The target was a molecular chaperone from an unclassified Cetobacterium, possibly a single domain of the full protein. Its binding site consisted mostly of β-strands, together with neighbouring loops. All structures and binding effects described here were computed, and none was measured.

Target sequence: MKISKLYVMLGMLIIFNTGFGSVFRTTVTPGRIFVSSDGGNESIEIENISDELLKLSINISDENVKYIKIYPSEFEIKPKSKRVVRLKVLPEFFLDEKTEKILYITEVSPLIIINKRKIMPRHGVTIKKTTFK

Starting minibinder, 91 residues: HDELLLEKEVDVVYIKRGKPRTVPVSIQYFRLPNGKIRIVVKYSISASYIDDVADNALQEVDKIIEEQGLDIDDLTIETIVSLEPESDDDQ

A model of the two together, with the target as the first chain:
């Protein structure tokens, strides 16, 4: 029996199945938010798909931060759990169309270290003005 | 304050329904005021492929770290995904 070759193959499979491809520990729904030009209340749902307690931070650019309320903007999500974040978008949010309207959801802690590299995963959710609603 | 030292775009491969696809990935390398390095990886893709692309993009970052002789203790990698709706091209 070729135990050494089989053991190496099984070891490689375990490594690929247990640690690779887990950069993002969350999913975010929806990926894009549509808001009336008069502003409005919106929400996103963030799921912790990992086995770790995660701390998250939600930010937007300095130019836009005063025209949107993010509730909560920093929080923890227990393993395999979901959290709803509420957004109140003011009408002034859309007056300056030059600024990038992206809400960033950052997995702040625990820090991901892959191959000694520190990785900070972020989801970008675009906030768009609806034309017909 | 952040100094852009390198910017490149690479096509990163992922598998969708058994077929190879590519997505452009932006990689930017900044020097921070404290002397440390920040690498920013940006791409847009639907939720099903976020990690596949992230893994392959980090391999491209590894090439940059090696080529530039960067000290891994002095760098942080931000991986930023813009979410796209799922495509039903096969429907």
């Amino acid at each position: 029996m070729k135990i050494s070759k089989l053991y190496v193959m099984l070891g490689m499979l375990i490594i690929f199945n247990t640690g690779f491809g887990s950069v993002f520990r969350t999913t975010v729904t929806p990926g894009r938010i549509f808001v009336s030009s008069d502003g409005g209340n919106e929400s996103i749902e963030i799921e912790n798909i990992s086995d770790e307690l995660l701390k998250l931070s939600i930010n937007i650019s300095d130019e836009n931060v005063k025209y949107i309320k993010i509730y909560p903007s920093e929080f923890e999500i227990k393993p395999k759990s979901k959290r709803v974040v509420r957004l109140k978008v003011l009408p002034e949010f859309f007056l300056d169309e030059k600024t990038e309207k992206i809400l960033y959801i950052t997995e702040v802690s625990p820090l991901i270290i892959i191959n000694k590299r520190k990785i900070m995963p972020r989801h970008g959710v675009t906030i768009k003005k609806t034309t017909f609603k | 304050h952040d100094e852009l030292l390198l910017e490149k775009e690479v096509d990163v491969v992922y598998i969708k329904r058994g077929k190879p696809r590519t997505v452009p990935v932006s990689i930017q390398y900044f020097r921070l005021p404290n002397g440390k390095i920040r690498i920013v990886v940006k791409y847009s893709i639907s939720a099903s492929y976020i990690d596949d692309v992230a893994d392959n993009a980090l391999q491209e970052v590894d090439k940059i770290i090696e080529e530039q002789g960067l000290d891994i203790d002095d760098l942080t990698i931000e991986t930023i995904v813009s979410l796209e709706p799922e495509s039903d091209d096969d429907q």

In the starting model, the binder's fourth strand paired with the target through backbone hydrogen bonds to target Lys118, Met120, Arg122 and Gly124. The binder's first helix lay alongside, reaching from the target loop containing Val23 and Phe24 to target Ile119 and Arg117. Each candidate was made from the best design so far, called the reference, and compared with it.

## Candidate 1: D51N

D51N, in the binder's first helix, was predicted to strengthen binding. Asp51 had hydrogen-bonded to the backbone of target Val23 and Phe24, and Asn51 kept those bonds while also packing against Phe24. A neutral amide can both donate and accept hydrogen bonds and is easier to bury than a carboxylate, which may have suited this hydrophobic loop. The candidate became the reference.

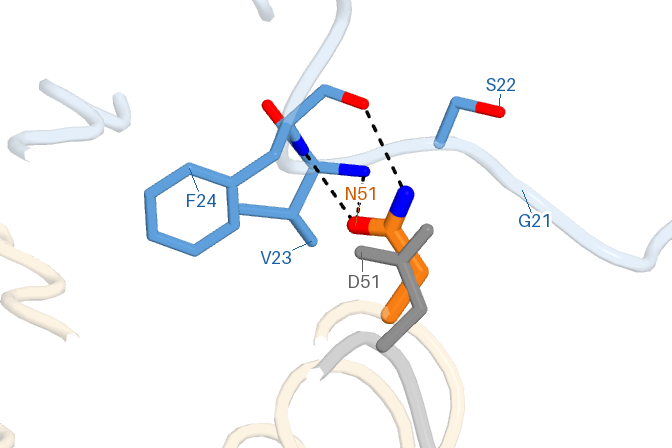
D51N, with the old side chain in gray, the new one in orange, and target Gly21, Ser22, Val23 and Phe24 in blue. Dashes in these pictures mark polar contacts in a single prediction; some don't hold up in repeat predictions, and the text doesn't count them.

## Candidate 2: D55E

D55E, one helical turn further along, was predicted to be neutral. Binder Asp55 only grazed target Gly21 and Val23, and the longer glutamate merely brushed target Ser22. Neither acid appeared to contribute much, and the reference stayed as it was.

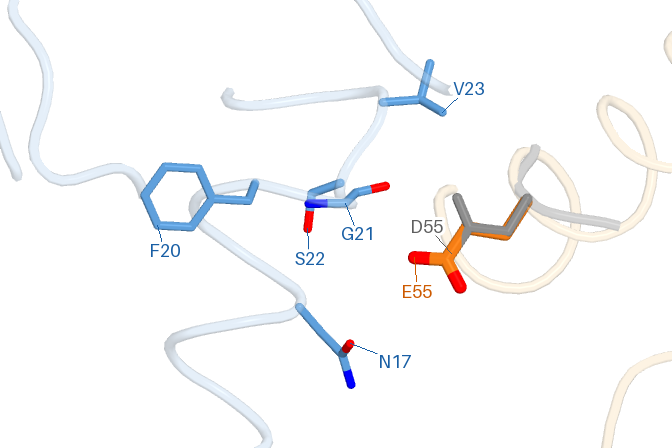
D55E with target Asn17, Phe20, Gly21, Ser22 and Val23.

## Candidate 3: D62E

With D62E, the modelled interaction was about as strong as before. Like the aspartate it replaced on the helix, Glu62 formed a salt bridge with target Arg117. It also packed against that arginine, while binder Ile65 ceased to do so. Either acid seemed able to supply the complementary charge, and Asp62 was retained.

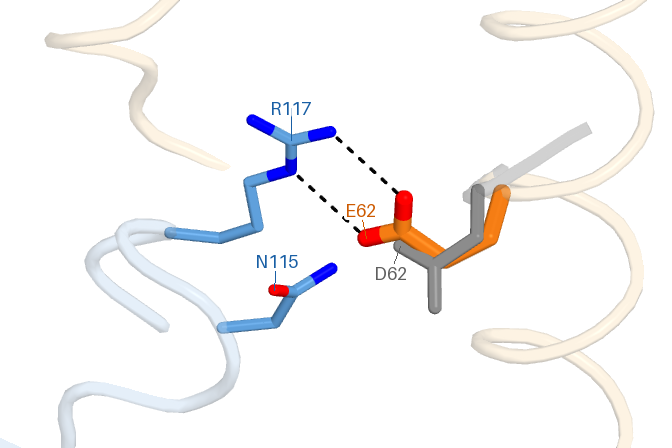
D62E beside target Asn115 and Arg117.

## Candidate 4: N51L

N51L was predicted to be strongly deleterious and was not kept. Leucine resembles asparagine in size, but its side chain cannot hydrogen-bond to the backbone of target Val23 and Phe24. The binder shifted, leaving Leu51 in only glancing contact with target Ile112 and Ile119, and binder Ala54 and Thr79 lost packing against the loop. This suggested that Asn51 helped hold the binder in position.

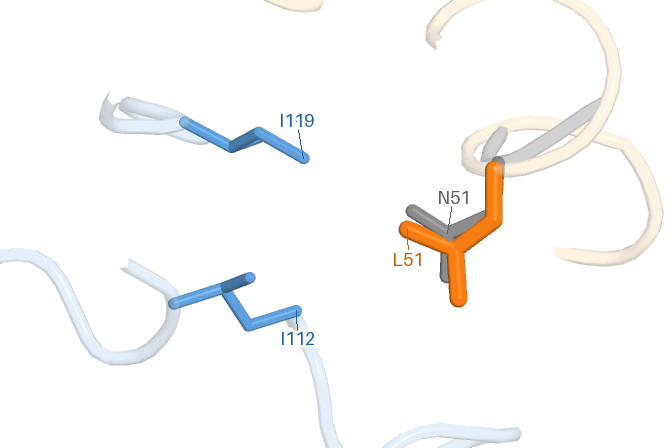
N51L with target Ile112 and Ile119, the old binder superimposed on the new pose.

## Candidate 5: A54L

The A54L candidate was predicted to bind much more weakly. Binder Ala54 sat on the helix against target Val23 and Phe24, and leucine still touched both. Elsewhere, however, binder Ile65, Thr79 and Val81 lost their packing against target Arg117, Val23 and His123, respectively. The larger side chain probably acted as a wedge where there was room for little more than a methyl group. Alanine stayed.

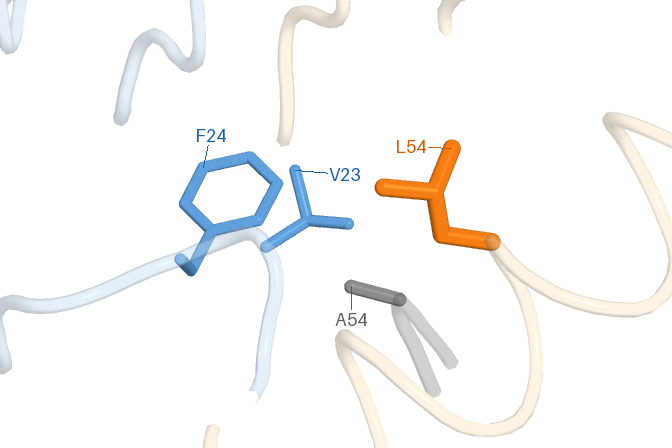
A54L against target Val23 and Phe24.

## Candidate 6: D55F

D55F left predicted binding essentially unchanged. Whereas the aspartate had hardly reached the target, Phe55 rested against target Phe20, and binder Pro85 gained contact with target Arg32. An aromatic contact at the edge of an interface may bury too little surface to matter. The mutation was not carried forward.

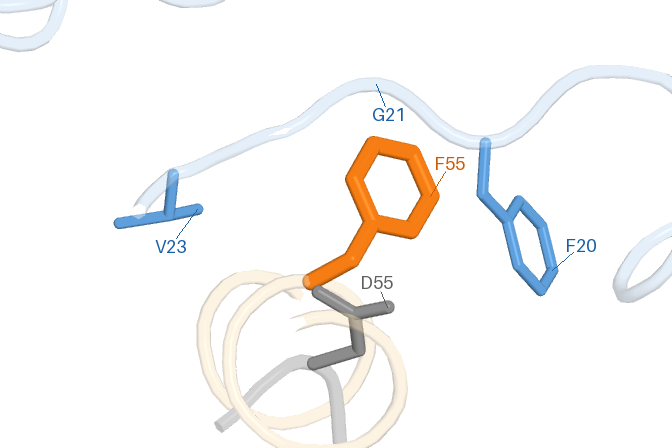
D55F with target Phe20, Gly21 and Val23.

## Candidate 7: N51I

N51I was predicted to weaken binding greatly and was set aside. The variant could not be placed reliably on the target, so its contacts were unknown. Like leucine, isoleucine lacks the amide that had bonded to the backbone of target Val23 and Phe24, a plausible reason for the loss.

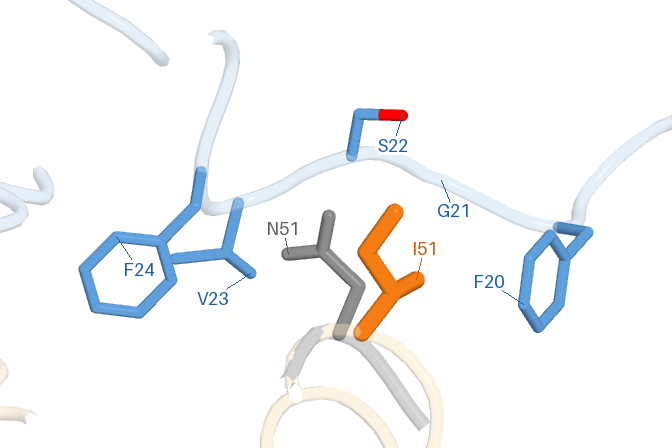
N51I overlaid on the reference pose, with target Phe20 through Phe24.

## Candidate 8: V81N

In the binder's pairing strand, V81N was predicted to be neutral. Asparagine gave up the valine's packing against target Phe24 and His123 but preserved the backbone hydrogen bonds to target Arg122 and Gly124. Binder Leu75 also gained a backbone bond to target Lys118. Strand pairing seemed to matter more here than side-chain packing, and the reference kept Val81.

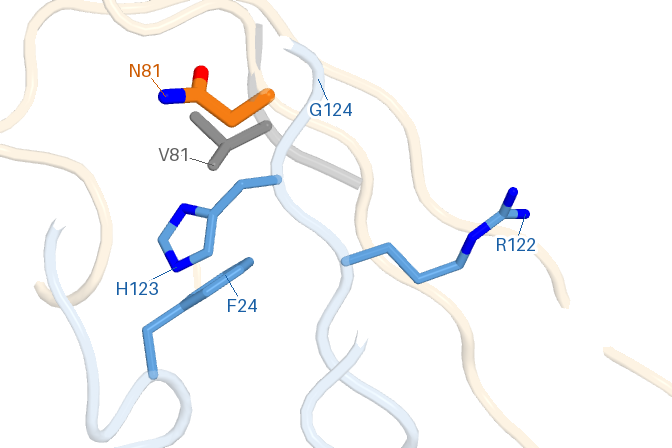
V81N with target Phe24, Arg122, His123 and Gly124.

## Candidate 9: N51A

The modelled interaction got much weaker with N51A. Alanine touched target Gly21 and Ser22 instead of bonding to the backbone of Val23 and Phe24, and binder Ala54 and Thr79 lost contact with target Val23. Because a small nonpolar residue fared poorly, as the larger ones had, missing hydrogen bonds were a likelier explanation than crowding. Asn51 remained.

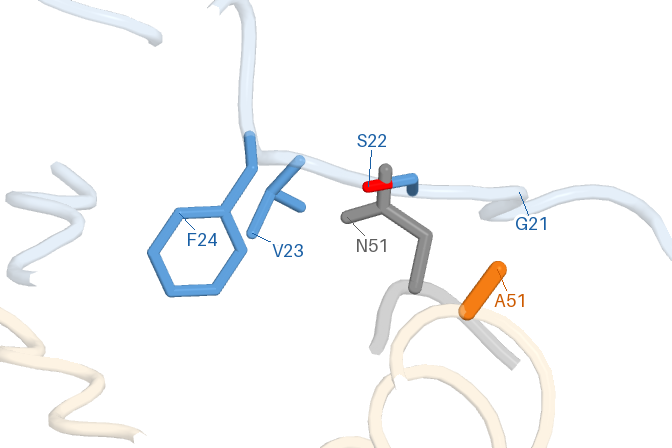
N51A beside target Gly21, Ser22, Val23 and Phe24.

## Candidate 10: S82F

S82F, on the pairing strand, was predicted to be beneficial. Binder Ser82 had scarcely reached target Gly124, whereas Phe82 packed against both Gly124 and target Ile102. Glycine has no side chain, so the ring probably filled the space above it while covering the hydrophobic isoleucine. A backbone bond also appeared between binder Leu75 and target Lys118, though neutral candidates had shown it too. The reference now carried D51N+S82F.

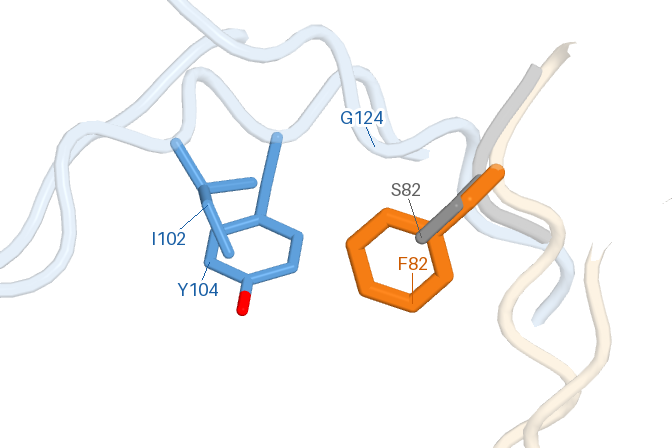
S82F with target Ile102, Tyr104 and Gly124.

## Candidate 11: I72P

I72P made no appreciable difference to predicted binding. Ile72, in a binder loop, had no consistent target contact in this reference, and proline only skimmed target Asn115, Lys116 and Arg117. The loop apparently tolerated proline's restricted backbone without profiting from it, and the mutation was dropped.

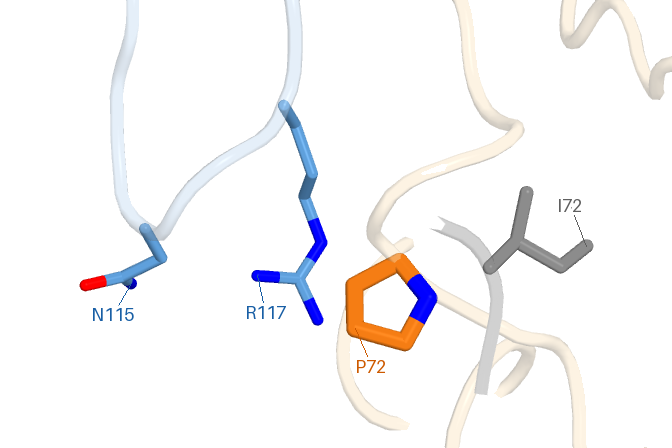
I72P near target Asn115 and Arg117.

## Candidate 12: V81T

The V81T candidate was predicted to bind about as tightly as the reference, which it did not replace. Threonine preserved both the packing against target Phe24 and His123 and the backbone bonds to target Arg122 and Gly124. It shares valine's β-branched shape, with a hydroxyl in place of one methyl group, which likely explained the similar fit.

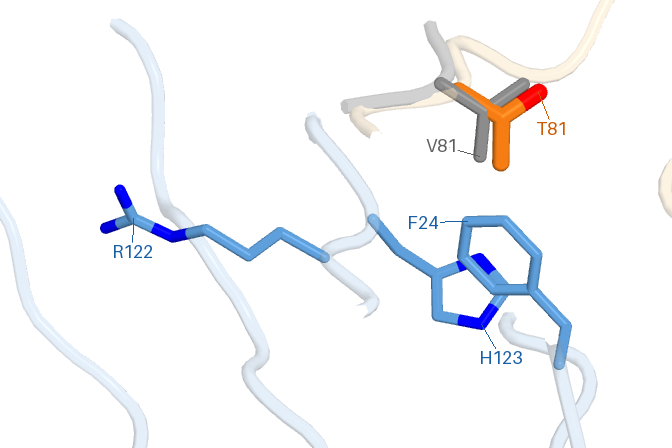
V81T with target Phe24, Arg122 and His123.

## Candidate 13: V81W

V81W was predicted to weaken binding. The binder moved, and Trp81 lay against target Tyr104 and Arg122, without the valine's packing on Phe24 and His123 or its backbone bonds. Target Lys118 now paired with binder Glu78 instead of Leu75 and Ile77. Since asparagine and threonine had been tolerated, the bulk of the indole probably forced the strands out of their original alignment. Valine was retained.

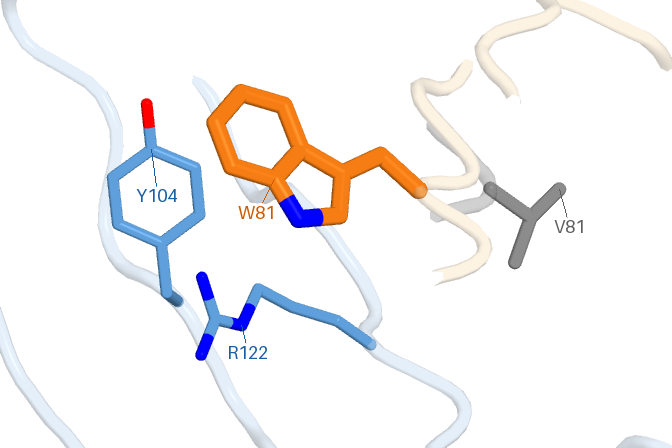
V81W with target Tyr104 and Arg122, the old binder superimposed on the new pose.

## Candidate 14: T79F

T79F, also on the pairing strand, was predicted to be neutral and was not adopted. Phenylalanine kept the threonine's contact with target Phe24 and its backbone bonds to Met120 and Arg122, and it also reached target Val23 and Ile119. Meanwhile, binder Leu58 switched from target Ile119 to Ile114. The ring may have redistributed hydrophobic packing more than it improved it.

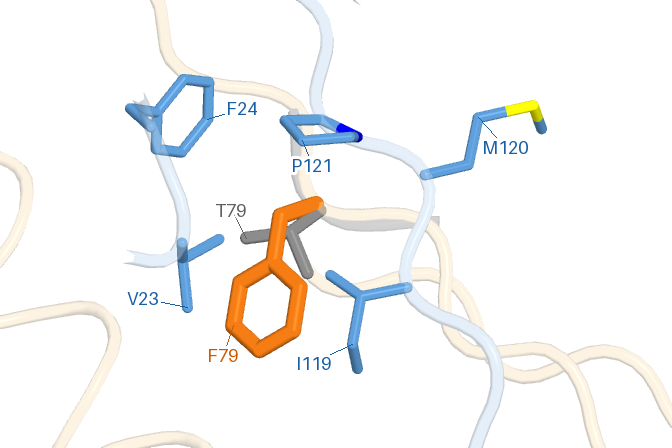
T79F among target Val23, Phe24, Ile119, Met120 and Pro121.

## Candidate 15: I50M

With I50M in the first helix, the binder was predicted to bind more tightly. Methionine packed against target Phe24, just as isoleucine had. Elsewhere, binder Ile72 gained contact with target Arg117, and binder Leu83 exchanged target Gly31 for His123. The flexible, unbranched side chain may have let the interface settle more closely, although the contacts did not clearly explain the gain. This candidate became the reference.

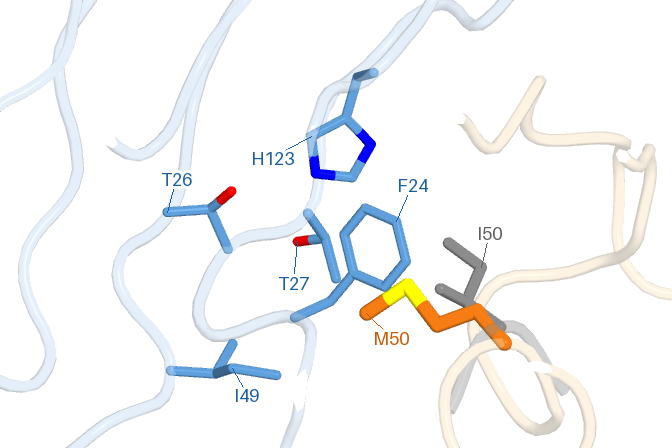
I50M with target Phe24, Thr26, Thr27, Ile49 and His123.

## Candidate 16: N51H

N51H was predicted to be deleterious. Histidine packed against target Ser22 and Phe24, but it hydrogen-bonded to Ser22 rather than to the backbone of Val23 and Phe24. Binder Leu83 also lost contact with target Val28. Polarity alone thus seemed insufficient, perhaps because the ring could not reproduce the geometry of the amide. The reference kept Asn51.

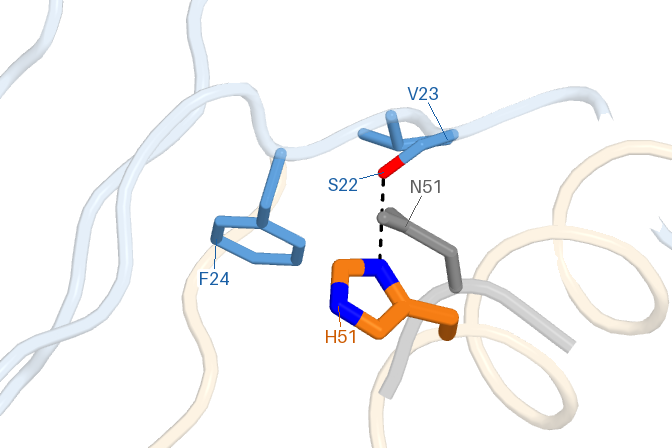
N51H beside target Ser22, Val23 and Phe24.

## The best design and what the predictions favored

Candidate 15, carrying I50M+D51N+S82F, was the best overall. It was predicted to bind much more tightly than the starting design, and its interface was modelled with confidence.

Final sequence: HDELLLEKEVDVVYIKRGKPRTVPVSIQYFRLPNGKIRIVVKYSISASYMNDVADNALQEVDKIIEEQGLDIDDLTIETIVFLEPESDDDQ

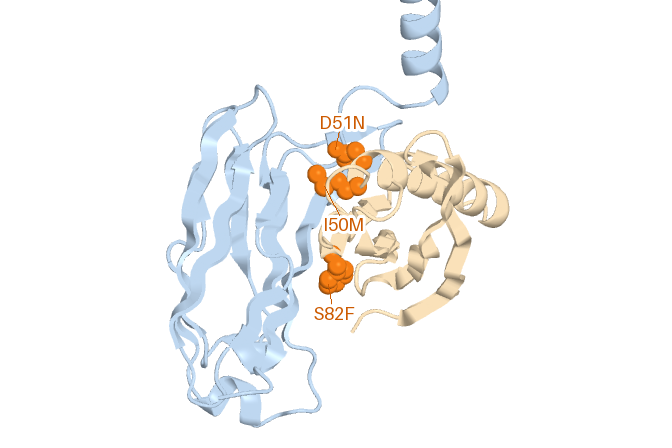
The final complex, with the target in pale blue, the binder in pale orange and the side chains of I50M+D51N+S82F as orange spheres.

The predictions favored a binder that paired a strand with target Lys118 through Gly124, using the backbone of binder residues 77, 79 and 81, and set a helix against target Val23 and Phe24. On that helix they favored asparagine at 51 to bond to the loop backbone, a small alanine at 54, and methionine at 50 against Phe24. On the strand they favored phenylalanine at 82 over target Ile102 and Gly124, with a compact residue at 81. Either acid at binder position 62 served as a partner for target Arg117.

The changes to avoid, according to the models, were nonpolar residues or histidine at binder position 51, leucine at 54 and tryptophan at 81. Aromatic rings at binder positions 55 and 79 added contacts without improving predicted binding, so extra bulk was favored only where the target appeared to have an unfilled hydrophobic space for it.